Q: What surface does this minibinder cover on its target, a WXG100 family type VII secretion target from Actinocorallia?

The target's sequence is: MAPTSGADRAKMAQAASQIEDAANDIRGMQTGLNGRKGAMMEGWVGNASLAFNKVFTEFDQAFRTTLEQLDKIHEKLVDNRIRYEANEDQTQADIQRLNALLNN

The starting binder's sequence is: SKKEKKVADLFKKYNKKREKLVKVGESLEKLLDNDDDDKDILKTAFKVIKINLEIIKLFKKLEKVMA

Predicted starting complex, target first:
Amino acid sequence: MAPTSGADRAKMAQAASQIEDAANDIRGMQTGLNGRKGAMMEGWVGNASLAFNKVFTEFDQAFRTTLEQLDKIHEKLVDNRIRYEANEDQTQADIQRLNALLNN
Amino acid sequence: SKKEKKVADLFKKYNKKREKLVKVGESLEKLLDNDDDDKDILKTAFKVIKINLEIIKLFKKLEKVMA
């Protein structure tokens, strides 16, 4: 409810960068998996092959939805940063949690 | 075969994760559409990221089992 401060804007810019980095990492992992799909299916035929193709297609669609959502969040965080005046207040915990997820 | 049973088990785990991703993704879309609180949006975004990473881990396991 309270307006975002200037320190919150700095933390939001940091979070926006981390979300963009996460999206890029996920995209790279998906691209790698897409490139290996044929090798993964080598020797698999019939119903097992069809089930795998269905699962992979659904995952690819979910990935694109995730990227769209992360893009929207990035835009919102950038736009909010522009509209807010400089003040303090921040949340370090969310940034540290994202870093932990990205570092495996 | 043992390989086929392991693949089927991994598909089952994937389906559960996918169902959860759809639900959390729908919650995230609603938060974004309502221009809701940034902390709630970030918390839900991190959850979406986490589920995607877990699904990618499952596909890495599939690669090892299928090879």

A: The binder's two helices lie along a long, largely hydrophobic helical face. At one end are the target's M40, F52 and loop residue W44. Its I26, M29, F59 and F63 fill the middle, and its M12, A15 and I73 mark the other end. Charged target residues, including R36, E58, K72 and K76, line the edges. All structures and binding effects here come from computation, not from measurement.

Q: Each mutant is made from the best design so far and compared with it. What happens with the binder swaps E29L, D38E and I56V?

A: They are predicted to impair binding. E29 forms a salt bridge with target K72 and a hydrogen bond with target Q69, neither of which leucine can make. D38 only grazes the target, while I56 rests against its I26, M29 and F59. The mutant has no reliable placement, so its contacts are unknown.

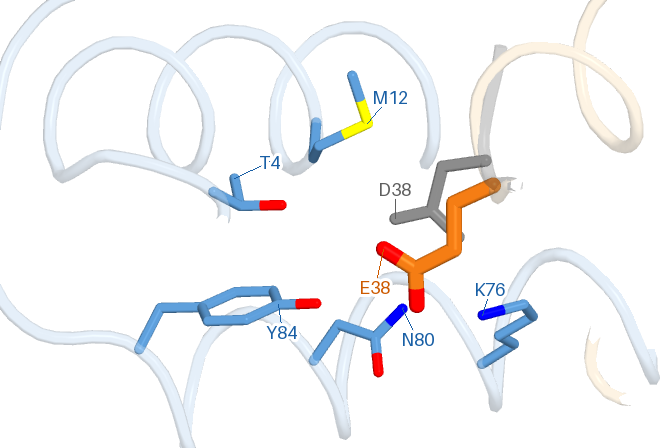
D38E near target M12, K76 and Y84, overlaid on the earlier pose, with the old side chain gray, the new one orange and target residues blue. Here and below, any dashes link polar atoms that lie close in one sampled model; the text goes by what most predictions agree on, which may be fewer bonds.

Q: What about F11T, K50N and E63I?

A: Predicted affinity decreases, and the pose becomes uncertain. The swaps remove an aromatic ring from target A51, F52 and V55, shorten a side chain touching target L101, and give up a salt bridge to target R36. Any of these could matter.

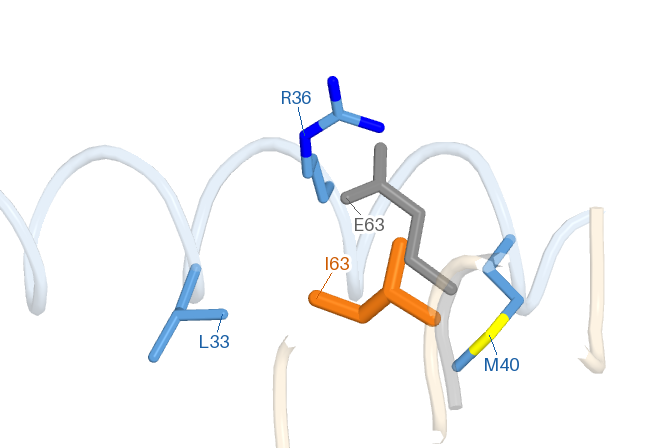
E63I beside target L33, R36 and M40.

Q: And K3E, I49M and E63K?

A: This is a predicted loss, with no dependable pose. K3 merely brushes target W44, whereas I49 sits against target A22 and L70. Lysine at binder position 63 would put a positive charge beside target R36, a plausible but unisolated cause.

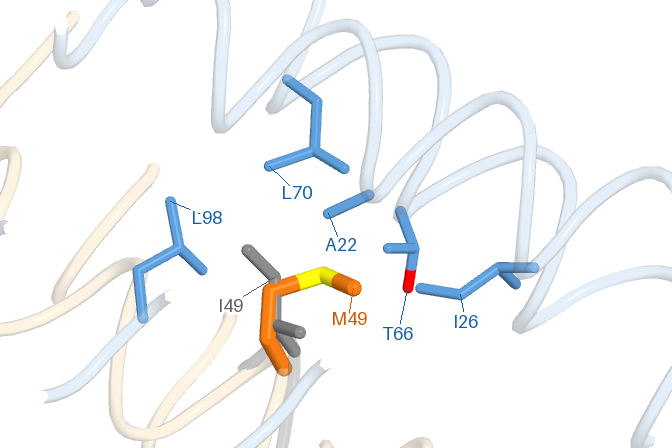
I49M near target A22, I26 and L70, overlaid on the earlier pose.

Q: What does E63I do alone?

A: It is predicted to diminish binding, leaving the binder without a clear placement. E63 lies against target R36 and M40 and pairs with the arginine's charge. Isoleucine cannot pair that way, which suggests the salt bridge matters and may partly account for both preceding results.

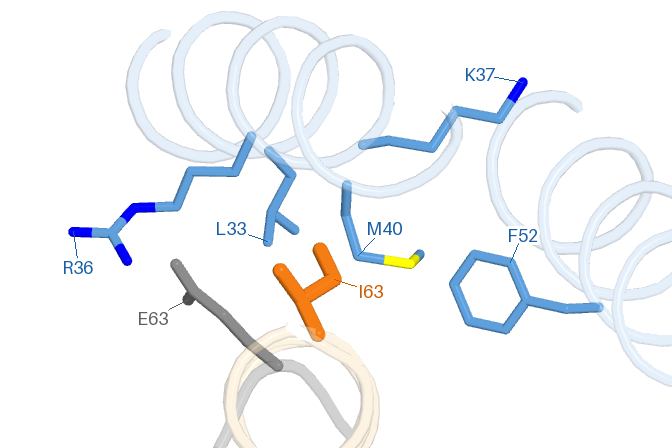
E63I among target L33, R36, K37, M40 and F52.

Q: How does A45W fare?

A: Predicted affinity falls. A45 only just reaches target I73, but a small side chain need not mean spare room. Tryptophan may be too bulky here, though the mutant's pose is too uncertain to show a clash.

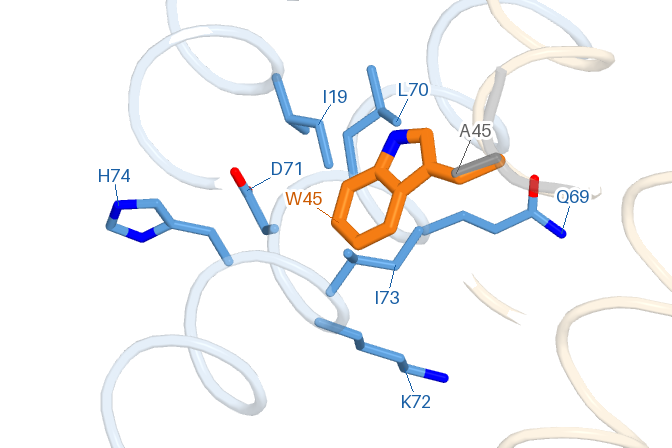
A45W near target I19, L70 and I73, overlaid on the earlier pose.

Q: What comes of E29D, D35N and F59Y?

A: The trio is predicted to impair binding, and no trustworthy pose emerges. Aspartate shortens the reach toward target K72, and asparagine removes the charge paired with target K76. Tyrosine adds a hydroxyl where binder F59 nestles among target L33, F52, V55, F56 and F59. Their effects cannot be separated.

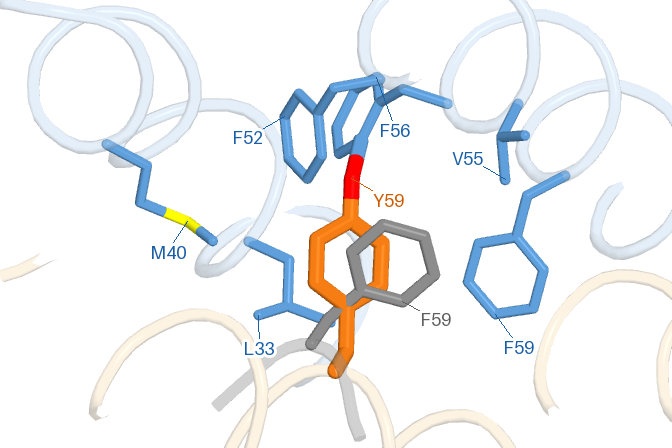
F59Y among target L33, F52, V55, F56 and F59.

Q: And E4A, A45I and F59W?

A: Predicted affinity is about unchanged, although the binder sits differently. A4 touches target W44 as E4 did, and I45 reaches target A15 and L77. Binder W59 meets target M29, F59 and F63, leaving most of the phenylalanine's neighbors behind. Larger side chains can therefore fit at 45 and 59, at least together in another pose. The starting design stays.

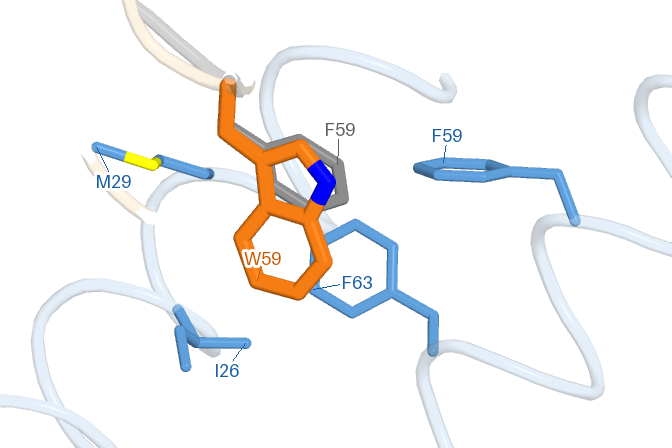
F59W near target I26, M29, F59 and F63, with the old binder overlaid on the new pose.

Q: What is the effect of L62A?

A: It brings a predicted loss and an unsettled pose. L62 has only glancing contact with target M40 and F52, so the contacts do not explain this well. Leucine may help hold the binder's own helices together.

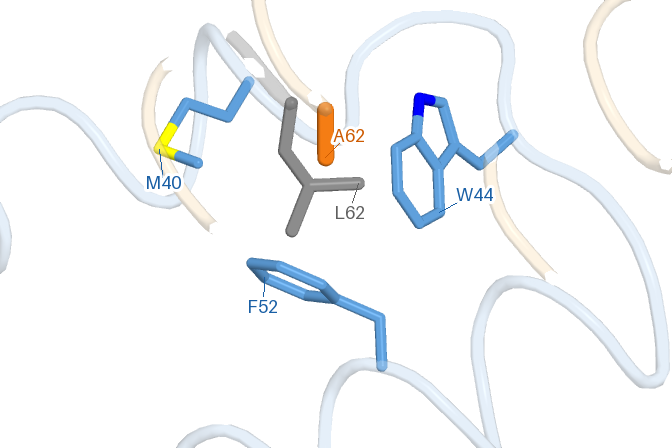
L62A near target M40, W44 and F52.

Q: What about L32Y, D35I and L62E?

A: These are predicted to diminish binding, with no firm placement. Tyrosine is bulkier than the leucine lying against target K72 and I73, and isoleucine forfeits the salt bridge to target K76. Glutamate brings charge near the target's nonpolar M40 and F52. Each is a possible cost.

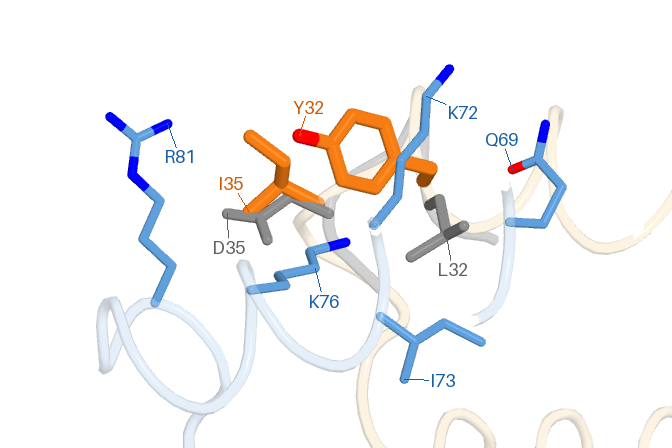
L32Y and D35I near target Q69, K72, I73 and K76.

Q: How does I55T compare?

A: No real change in binding is predicted. Threonine, also branched near the backbone, keeps isoleucine's contact with target F59. Binder R18 and L21 gain contact with that ring, while binder Y14 loses a hydrogen bond to its backbone. Some polarity seems tolerable at 55, but the swap is not kept.

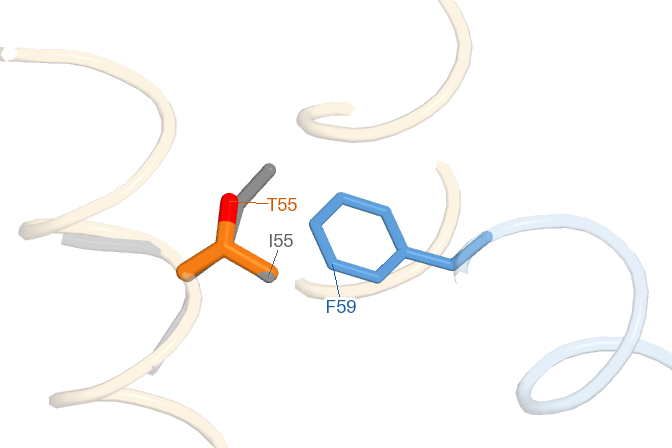
I55T beside target F59.

Q: What happens with V7I, F11L and D38Y?

A: Predicted affinity decreases, and the mutant cannot be placed with confidence. The swaps enlarge the side chain on target W44, trim the one on target A51, F52 and V55, and put a large ring where D38 skims target M12, K76 and Y84. The old contacts single out no cause.

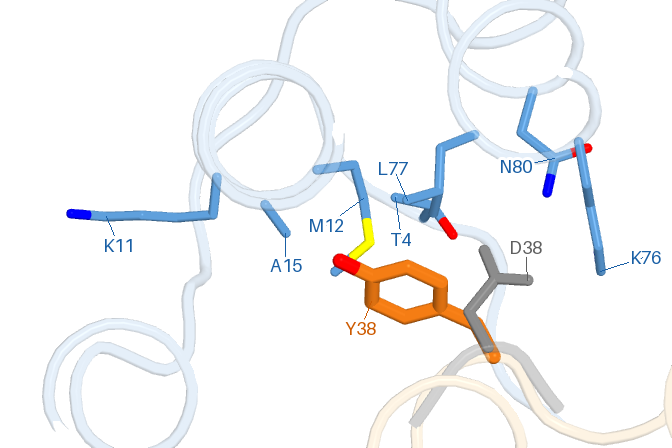
D38Y near target M12, K76 and L77, overlaid on the earlier pose.

Q: And K3H, L32V and K50E?

A: The result is a predicted loss without a reliable pose. K3 hardly meets target W44. Valine may fall short of target K72 and I73, which L32 reaches, and K50E reverses a charge next to target L101. No swap is isolated.

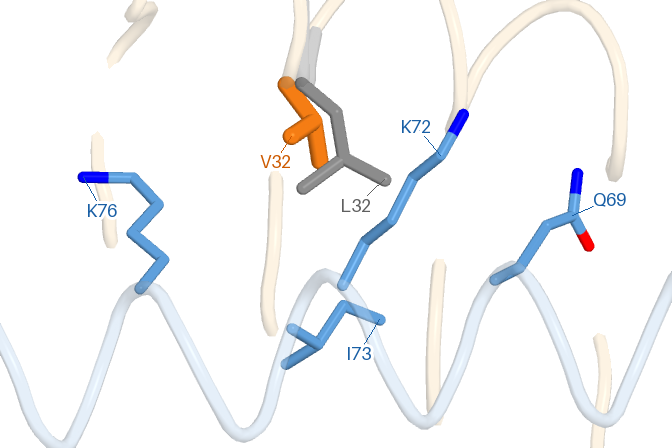
L32V near target Q69, K72, I73 and K76, overlaid on the earlier pose.

Q: What does L28F do?

A: It is predicted to impair binding. L28 fits against target Q69 and I73, and phenylalanine, though also hydrophobic, is larger and has a rigid ring. Poor shape matching is a reasonable guess, but the pose is too doubtful to confirm it.

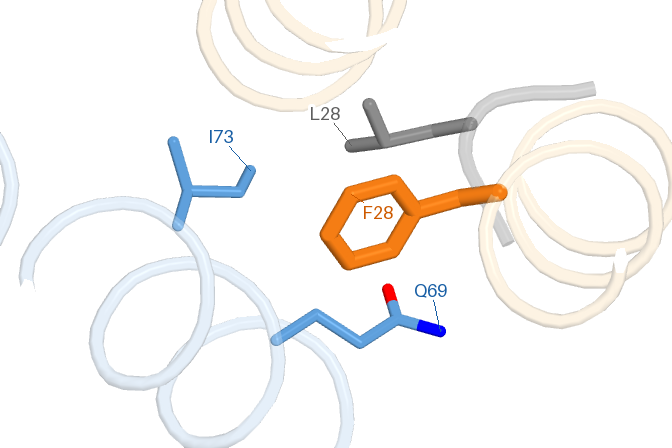
L28F beside target Q69 and I73.

Q: How about K60N?

A: This swap is predicted to improve binding. K60 has no lasting contact with the target, whereas N60 forms a hydrogen bond with target R36. A neutral amide probably suits that arginine better than another positive charge does. Elsewhere, binder L21 gains target A62 and binder I56 loses target I26. This mutant becomes the best design so far.

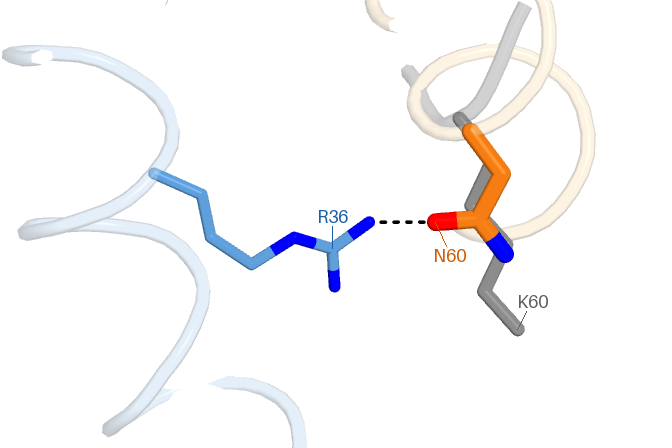
K60N beside target R36.

Q: What follows from R18Q, K39E and N52M?

A: Predicted affinity increases sharply. Binder N52 touches target I26 and F63 and hydrogen-bonds to target T66. M52 gives up that bond but lies against all of them and target L67 too, as suits a flexible nonpolar side chain in a greasy patch. Binder Q18 loses arginine's salt bridge to target E58 and makes only light contact. E39 grazes target N87, where K39 had no steady partner. Methionine is an appealing explanation, but its share is untested. All three swaps carry forward.

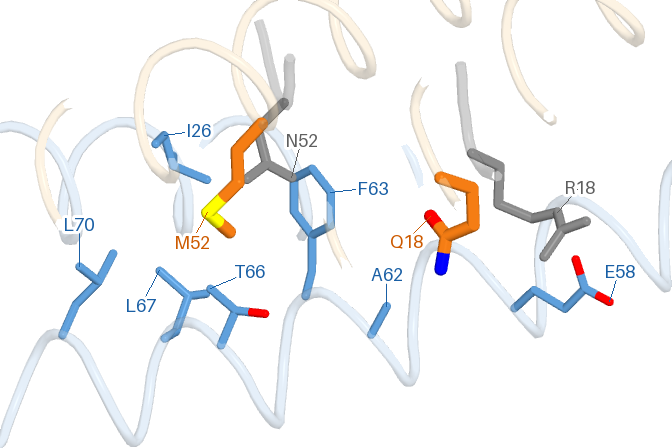
N52M and R18Q with target I26, E58, F63, T66 and L67.

Q: And F11M, D36A and K61E?

A: Together they are predicted to diminish binding. Binder M11 keeps phenylalanine's contacts with target A51 and F52 and adds target W44. Binder positions 36 and 61 have no stable target contact before or after. Binder Y14 loses its hydrogen bonds to the backbone of target V55 and F59, but the contacts do not settle the cause.

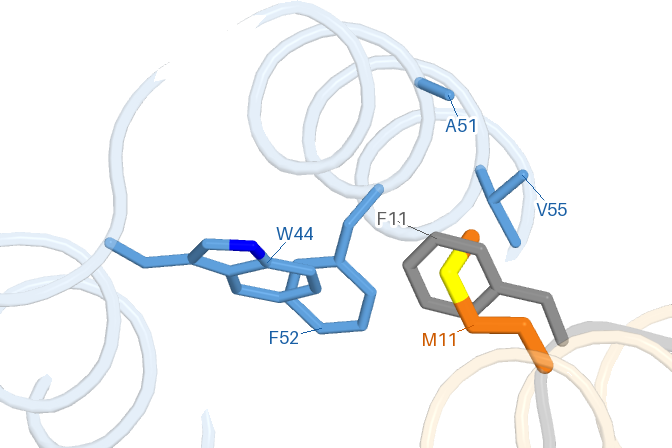
F11M near target W44, A51, F52 and V55.

Q: What about F11L, Y14I and L42I?

A: They give a predicted gain. Binder L11 adds target V55 to its contacts with A51 and F52, and I42 extends from target A15 to M12 and L77. I14 still touches target V55 but cannot make tyrosine's hydrogen bonds to the backbone of target V55 and F59. Binder Q18 now supplies them, which may make the tyrosine dispensable. F11L also appeared in an earlier predicted loss, so its company seems to matter. All three swaps join the best design so far.

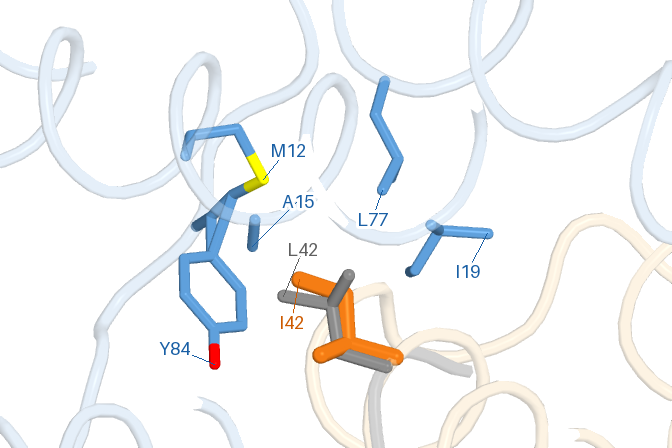
L42I among target M12, A15, I19, L77 and Y84.

Q: How does L11V fare?

A: Predicted affinity holds roughly steady. The shorter valine keeps target A51 and V55 but loses target F52. Binder F59 picks up target F52 and V55, perhaps compensating. Leucine is retained.

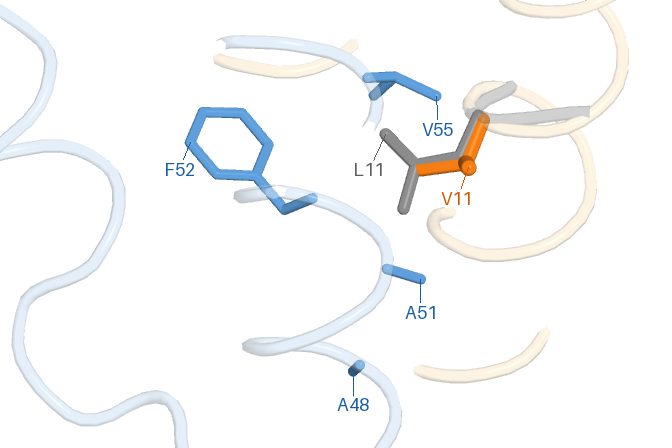
L11V near target A48, A51, F52 and V55.

Q: What happens with I49T, M52F and I56Q?

A: A large loss is predicted, and the binder shifts to another pose. I49 lies against target I19, A22, I26 and L70, whereas T49 touches only the target's Q18. Binder F52 keeps target I26 and L67 and gains A22, A23 and L70, but leaves F63 and T66. Q56 keeps target M29, meets I26 and hydrogen-bonds to D25, while abandoning target F59 and F63. Adding polarity and a rigid ring together probably spoils the central hydrophobic fit. None is kept.

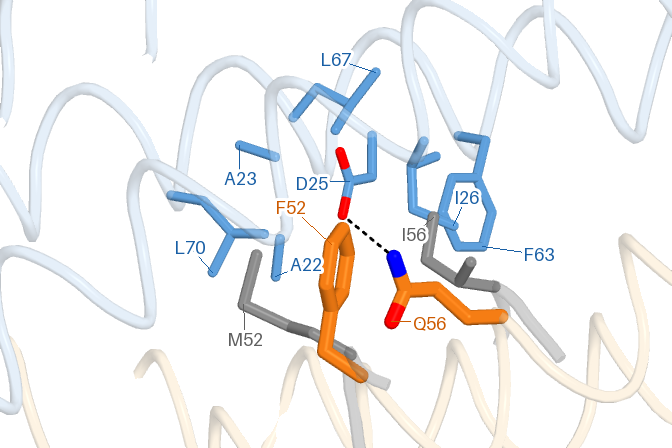
M52F and I56Q near target A22, D25, I26, F63 and L67, with the old binder overlaid on the new pose.

Q: Which design is best overall?

A: It is the one combining F11L, Y14I, R18Q, K39E, L42I, N52M and K60N. Its modelled interface is confident, and it is predicted to bind far better than the start.

Its sequence is: SKKEKKVADLLKKINKKQEKLVKVGESLEKLLDNDDDDEDIIKTAFKVIKIMLEIIKLFNKLEKVMA

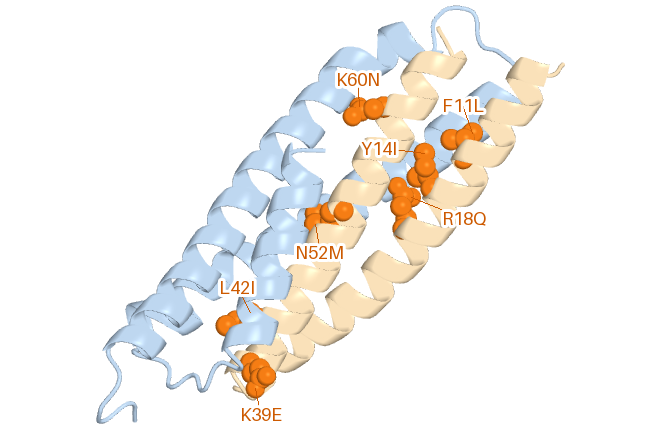
The final complex, with the target pale blue, the binder pale orange and side chains that differ from the start as orange spheres.

Q: What does this target want from a binder?

A: The predictions favor a continuous hydrophobic stripe. Binder I49, M52, L53, I56 and F59 cover the center, around target I26, M29, F59 and F63. At one end, binder V7, L11 and M66 cover target W44 and F52, with valine also tolerated at 11. At the other, binder L28, L32, I41 and I42 meet the target's I73, M12 and L77.

Along the edges, the predictions favor matched polar partners: binder E63 and N60 for target R36, D35 for target K76, and Q18 for the backbone of target V55 and F59.

Single swaps argue against removing the acid at binder position 63, placing large rings at 28 or 45, and cutting L62 down to alanine. Polar side chains at 49 and 56 alongside a ring at 52 also look best avoided, though that evidence comes only from the combination.